# Shaping a minibinder against a STAS domain

The target is a STAS domain-containing protein, and the binder is a helical miniprotein of 80 residues. All structures and binding effects described here are inferred by computation, not observed in experiments.

Target sequence: MKIPILRLGNILLASIQVDLTDQDALEFQSDMLRMVTETDASGVVIDITALDVVDSFLAQTFNDIATMVQLLGAEVVLCGMQPAVAVTLVEMGRQLVGVETALNLDRGMEKINLRLKARQGSAPKEDRDDG

Starting binder: QRRRTREERRAIVRRALASSPFASASSRKVRIALSLLPIIAETDNPRRRRRLAYNILELVRPEDPAVRRAFAELLRALLR

This is the structural model for those sequences.
Amino acid sequence: MKIPILRLGNILLASIQVDLTDQDALEFQSDMLRMVTETDASGVVIDITALDVVDSFLAQTFNDIATMVQLLGAEVVLCGMQPAVAVTLVEMGRQLVGVETALNLDRGMEKINLRLKARQGSAPKEDRDDG
Amino acid sequence: QRRRTREERRAIVRRALASSPFASASSRKVRIALSLLPIIAETDNPRRRRRLAYNILELVRPEDPAVRRAFAELLRALLR
Repeated sequence: MKIPILRLGNILLASIQVDLTDQDALEFQSDMLRMVTETDASGVVIDITALDVVDSFLAQTFNDIATMVQLLGAEVVLCGMQPAVAVTLVEMGRQLVGVETALNLDRGMEKINLRLKARQGSAPKEDRDDG
Repeated sequence: QRRRTREERRAIVRRALASSPFASASSRKVRIALSLLPIIAETDNPRRRRRLAYNILELVRPEDPAVRRAFAELLRALLR
């Protein structure tokens, strides 16, 4: 099964609409990395709204994609996570460190665009957290 | 002085992925680093190759020294 990856300017978007076999997930990983490199993408949004269940292999694959996309120099947002999936990922969760999430695709696209705008200009002033 | 072609880099990666120690390594960071090797091989821009190679070496820095050295040698070959 091949997961389509859409180009929206400097952002790549993938919406996972079906359950993935382990091989499908690895193929998606490979396709995403190639597309990021070939298009010089600045951001990646992965929408998993349609996934009811995530096993440990798929969760690890999402973590790996996020890590690799970040190492290639792009921002990554995972969005549309159902509550049961969120619990599963938290229980495995230490592997999502450094991955931005969003409630749904609209919020994910907003987050990526904000991150890209911040990179173009001066970093916004940031108040010190508690000290 | 002569830069390696894309096909030469592909051959280097293909050979490395078939050999020990990479064939037996299974940590998450090593698996990620191995998945990025074909990307380096396909990258013609030397500055981008160098940046990615550096990032991979930092990723595997906490790994077993033998694994880290194997990556360093492989990545050095890909940067020529």

The site is mostly helical. Target Leu33, Val36, Met68, Leu71 and Leu72 form a hydrophobic surface, bordered by polar residues including Thr37, Asp40, Asn63, Asp64 and Thr67. The starting binder meets it with its second and third helices. Each candidate is built from, and compared with, the best design so far, called the reference.

## 1. I40A/Y54R

Binder Ile40 in helix 2 and Tyr54 in helix 3 have no lasting contact with the target. With I40A/Y54R, the design is predicted to be a better binder than the start, and it becomes the reference. Neither new side chain engages the target, so contacts do not explain the gain.

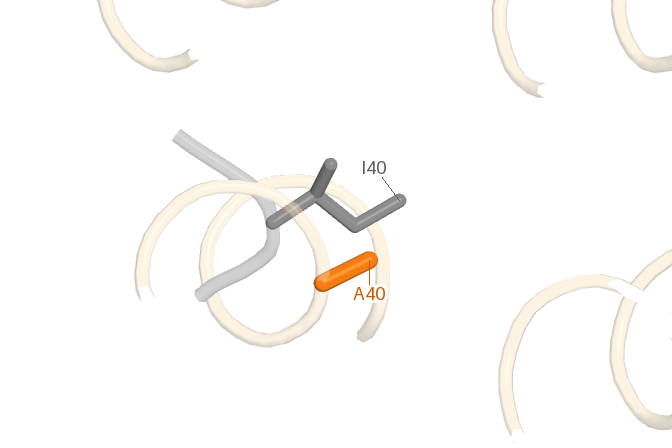
I40A, with no target residue near enough to draw; in close-ups, old side chains are gray, new ones orange and target residues blue. These views use one predicted model apiece and draw its polar contacts as dashes; the text goes by what most predictions agree on, which may be fewer bonds.

## 2. R51E

Binder Arg51, in helix 3, only grazes target Glu126. Against the target, the R51E form is predicted to perform far worse than the reference. No reliable binding arrangement emerges. The reversed charge may be repelled by Glu126 and the acidic tail it belongs to.

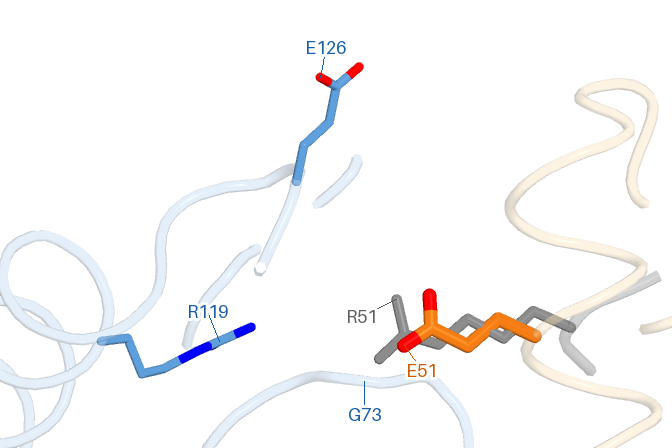
R51E with target Gly73, Arg119 and Glu126.

## 3. S27P/R28A

Binder Ser27 is a loop residue without steady contacts. Arg28, in helix 2, forms a salt bridge with target Asp64 and hydrogen bonds to Thr67 and the Asn63 backbone. The S27P/R28A variant is expected to bind far less avidly than the reference. Its placement is uncertain. Losing arginine's polar network is a plausible cause, though proline could also distort the loop.

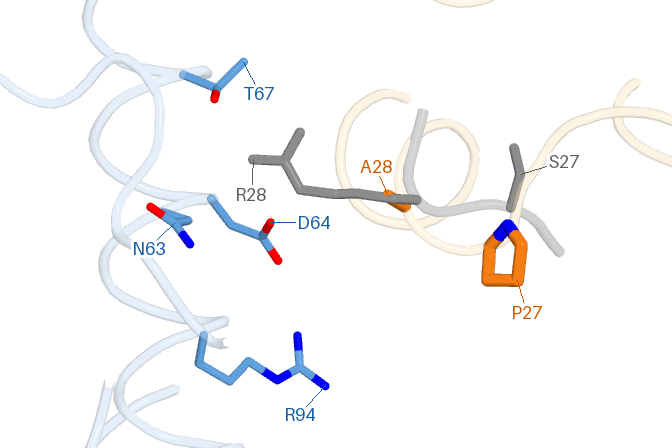
S27P/R28A with target Asn63, Asp64, Thr67 and Arg94.

## 4. R47M/R51A

In binder helix 3, Arg47 has no stable target partner, while Arg51 brushes target Glu126. R47M/R51A yields a binder expected to grip far less firmly than the reference. The model cannot place it confidently. No negative charge is added this time, so the loss of positive charge may matter in itself, although these replacements cannot be separated.

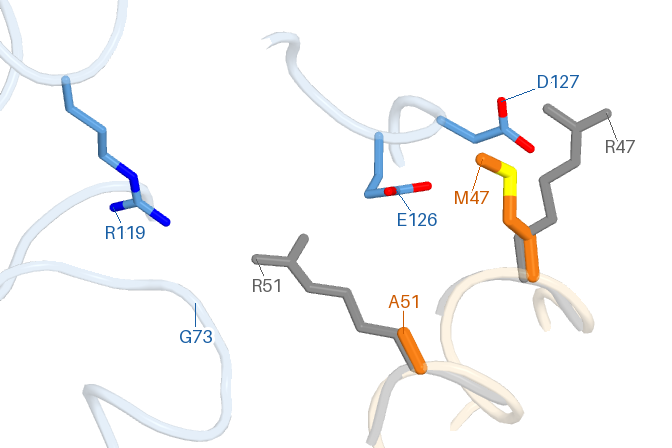
R47M/R51A, overlaid on the earlier design's pose, with target Gly73, Arg119, Glu126 and Asp127.

## 5. S24P/D44E/R50K

Binder loop residues Ser24 and Asp44, and Arg50 in helix 3, all lack steady target contacts. After S24P/D44E/R50K, the binder is predicted to hold on about as tightly as the reference, which stays. The new residues remain unengaged, and charge is preserved. Binder Ile39 picks up a contact with target Leu72, without evident benefit.

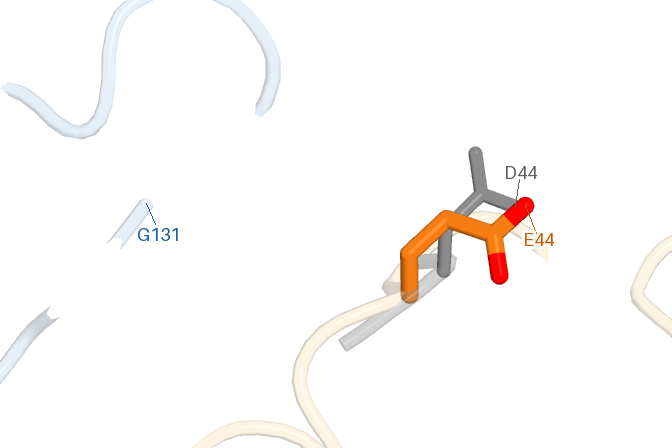
D44E with target Gly131.

## 6. R28A/D44E/N45D

Binder Arg28 bonds to target Asn63, Asp64 and Thr67. In the loop after helix 2, Asp44 has no partner and Asn45 skims target Asp130. With R28A/D44E/N45D, the design is computed to be a far poorer binder than the reference. None of the new residues holds a contact, though binder Ser35 now rests against target Met68. Alanine cannot supply arginine's charge or hydrogen bonds, making R28A the leading suspect.

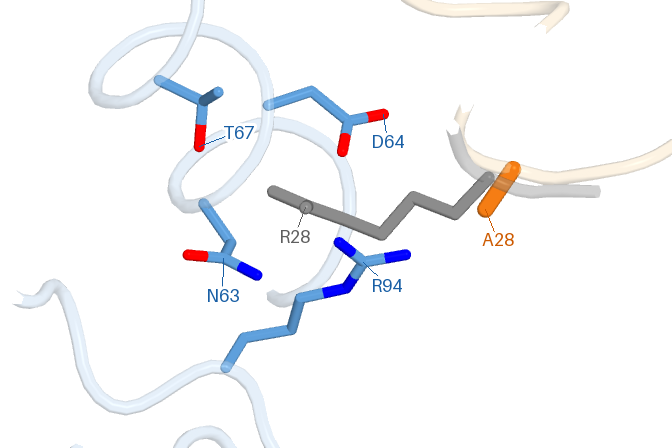
R28A with target Asn63, Asp64, Thr67 and Arg94.

## 7. E42Y/L59T

Binder Glu42, in helix 2, makes no steady target contact, and Leu59, in helix 3, just reaches target Leu71. The E42Y/L59T form is predicted to perform far worse than the reference. No dependable pose is found. Such sparse contacts do not explain the loss; either replacement might disturb the binder's own helices.

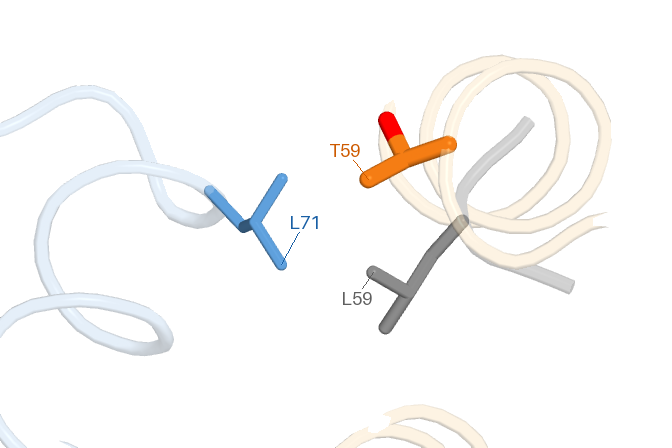
L59T, overlaid on the earlier design's pose, with target Leu71.

## 8. D44E

Binder loop residue Asp44 has no lasting target partner. The D44E variant is expected to bind about as well as the reference, and is not kept. Glutamate retains the charge and likewise stays unengaged, so it probably did not drive the loss in candidate 6.

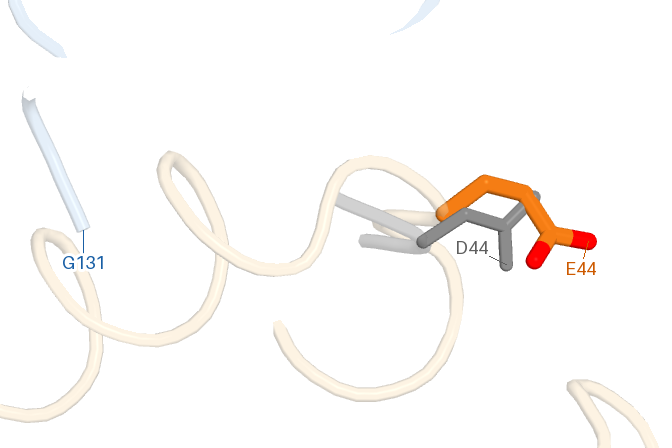
D44E with target Gly131.

## 9. R31L/L36S

In binder helix 2, Arg31 forms a salt bridge with target Asp64, and Leu36 nestles against target Met68, Leu71 and Leu72. R31L/L36S yields a binder modelled to grip about as firmly as the reference, which is retained. Leu31 has no steady contact, and Ser36 keeps only Met68. The binder also sits differently, which may offset those losses, so the tie does not show that either original residue is dispensable in the original pose.

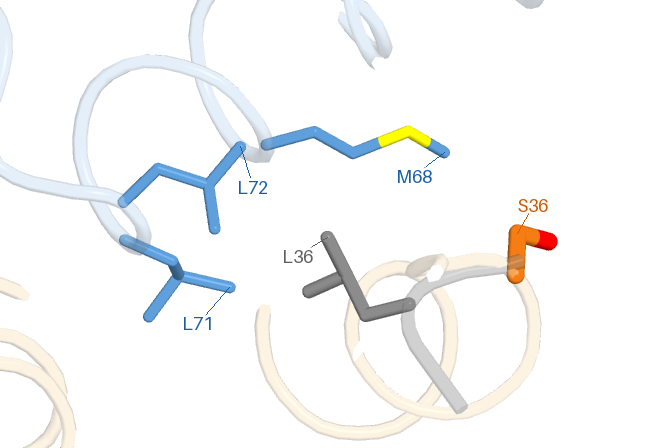
L36S with target Met68, Leu71 and Leu72.

## 10. N45H

Binder loop residue Asn45 lightly touches target Asp130. After N45H, the binder is expected to hold on about as tightly as the reference, which stays. Histidine makes no steady contact, suggesting that asparagine's touch contributes little.

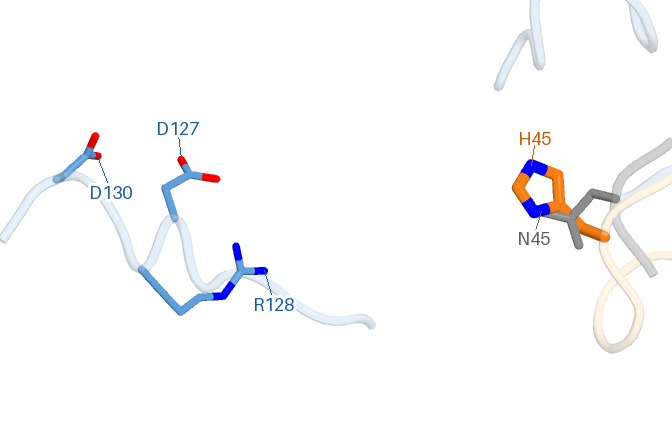
N45H with target Asp127, Arg128 and Asp130.

## 11. P21S

Binder Pro21 lies in a loop away from the target. With P21S, predicted binding is on par with the reference, and the replacement is dropped. Serine makes no contact either, and the loop apparently tolerates losing proline's rigidity.

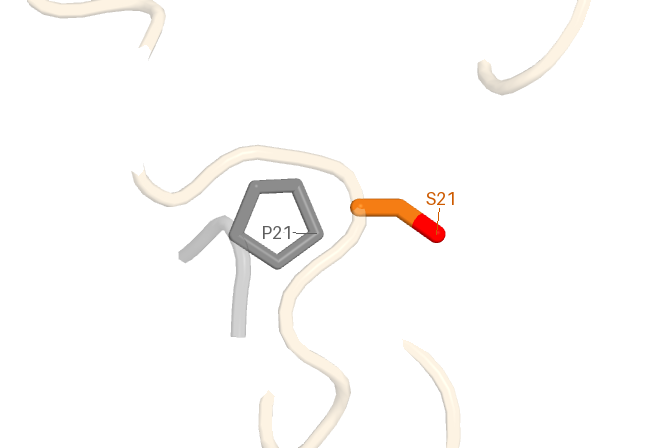
P21S, with no target residue near enough to draw.

## 12. R28H/I39V/L59V

Binder Arg28 bonds to the polar patch around target Asp64, Ile39 in helix 2 lies against target Leu33 and Thr37, and Leu59 grazes target Leu71. The R28H/I39V/L59V form is predicted to perform far worse than the reference. Its pose is unresolved. Histidine is shorter than arginine and usually neutral, and both valines remove hydrophobic bulk. Any of these could contribute.

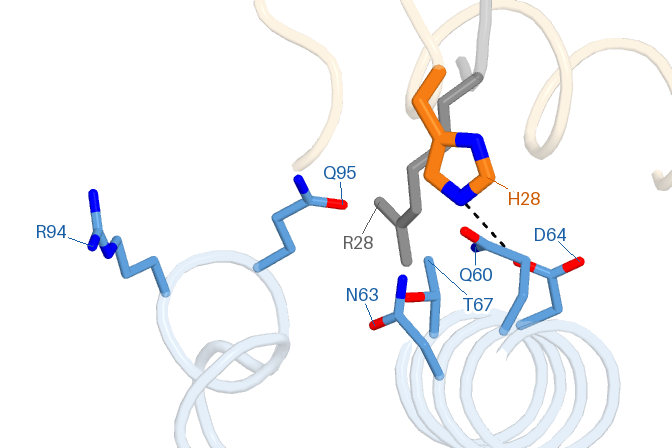
R28H with target Gln60, Asn63, Asp64, Thr67, Arg94 and Gln95.

## 13. R48A

In the reference, binder Arg48 in helix 3 lies against target Asp40, forms a salt bridge with it and hydrogen bonds to the target Asp127 backbone. The R48A variant is predicted to bind less avidly than the reference. Alanine keeps none of these contacts. Because this replacement comes alone, it is direct support for a long, positive side chain here.

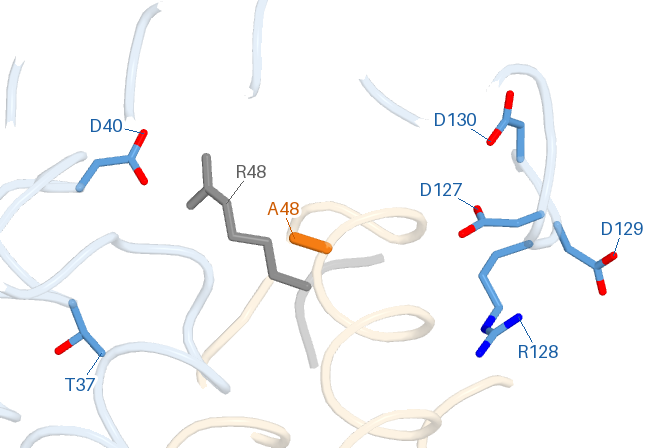
R48A with target Thr37, Asp40, Asp127, Arg128, Asp129 and Asp130.

## 14. S35E/D64S/L79N

Binder Ser35, in helix 2, brushes target Gln29 and Met68. The binder's own Asp64, in a loop, and Leu79, in helix 4, have no steady target contacts. S35E/D64S/L79N yields a binder predicted to grip more firmly than the reference, and all three replacements carry forward. Glu35 only brushes the same residues, and the others remain unengaged, so the contacts leave the gain unexplained.

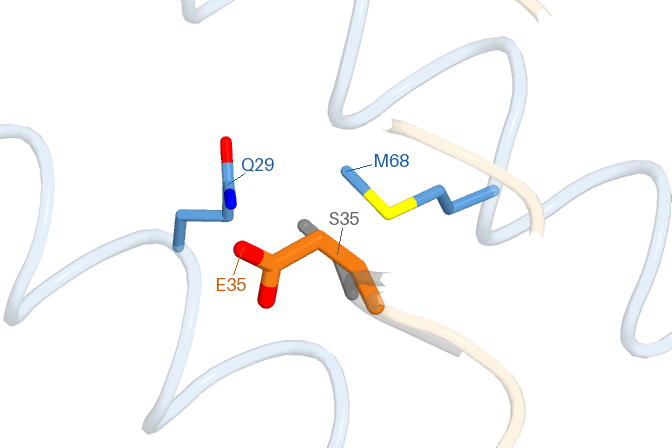
S35E with target Gln29 and Met68.

## 15. T43M

Binder Thr43, in the loop after helix 2, makes no lasting target contact. After T43M, the binder is expected to hold on more tightly than the reference, and takes its place. Met43 packs against target Thr37. Its longer, flexible side chain probably extends the nonpolar contact that binder Ile39 already makes there.

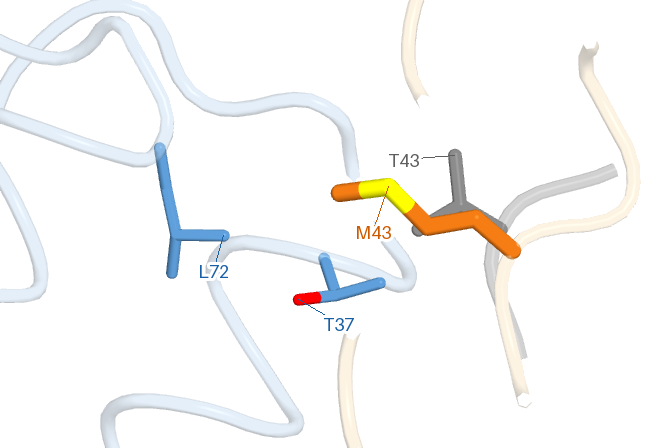
T43M with target Thr37 and Leu72.

## 16. L36Y/I39M/R48Y

Binder Leu36 rests on target Met68 and Leu71, and Ile39 on target Leu33 and Thr37. Arg48 pairs with target Asp40 and now hydrogen bonds to the Thr37 backbone. With L36Y/I39M/R48Y, the design is modelled as a far poorer binder than the reference. No convincing pose remains. Tyr48 cannot form the salt bridge, echoing R48A, while Tyr36 and Met39 may fit the hydrophobic surface poorly.

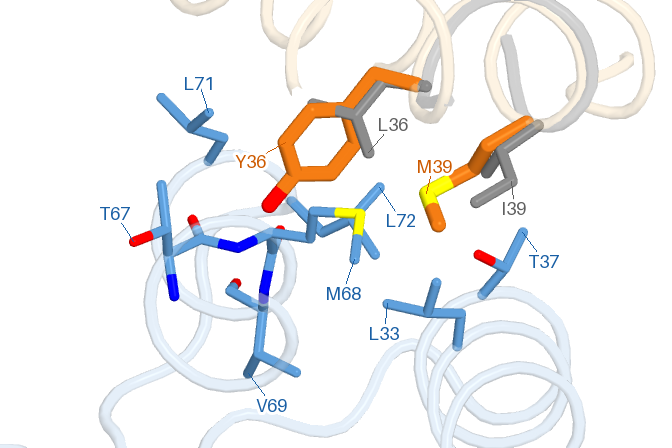
L36Y/I39M, overlaid on the earlier design's pose, with target Leu33, Thr37, Met68, Leu71 and Leu72 among the residues drawn.

## 17. N45D/R68Q

Neither binder loop residue Asn45 nor Arg68 in helix 4 steadily contacts the target in this reference. The N45D/R68Q form is predicted to perform on a par with the reference, which stays. Gln68 is unengaged, and Asp45 sits near the like-charged target Asp130 at no apparent cost. That tolerance points further toward R28A as the cause of the loss in candidate 6.

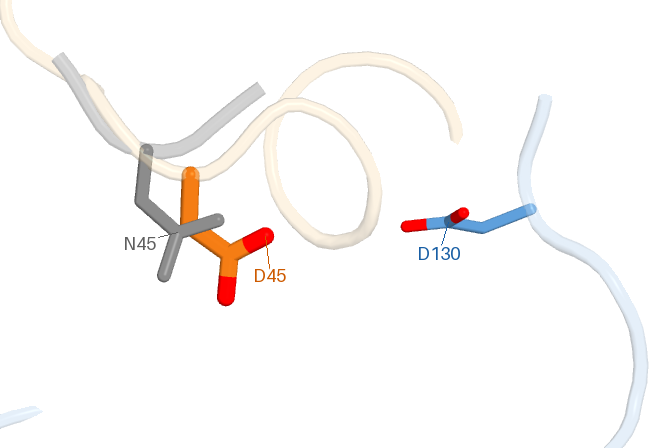
N45D with target Asp130.

## What this target wants

The best design is candidate 15, carrying S35E/I40A/T43M/Y54R/D64S/L79N. It is predicted to bind far better than the start, with a confidently modelled interface.

Final binder: QRRRTREERRAIVRRALASSPFASASSRKVRIALELLPIAAEMDNPRRRRRLARNILELVRPESPAVRRAFAELLRALNR

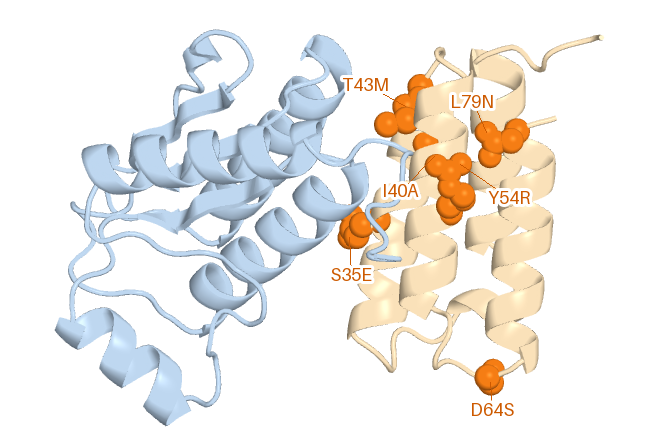
The final complex, with the target pale blue, the binder pale orange and side chains that differ from the start as orange spheres.

The predictions favor a hydrophobic center flanked by arginines. Binder Ile32, Leu36 and Leu52 cover the surface around target Met68, Leu71 and Leu72, with Asn55 hydrogen bonding to the Leu71 backbone. Binder Ile39 meets target Leu33 and Thr37, and a long nonpolar residue at binder position 43, methionine here, adds packing on Thr37.

On one flank, binder Arg28 engages target Asn63, Asp64 and Thr67, joined at Asp64 by Arg31, whose necessity is less clear. On the other, binder Arg48 pairs with target Asp40. Arg51 is also favored despite its faint contact.

The predictions argue against removing arginine at binder positions 28, 48 or 51, though position 28 is only ever changed alongside others. Shrinking binder Leu59 or placing tyrosine at position 36 is also suspect, again only from combined replacements. Binder loop positions 21, 44 and 45 tolerate the replacements tried, with no predicted gain.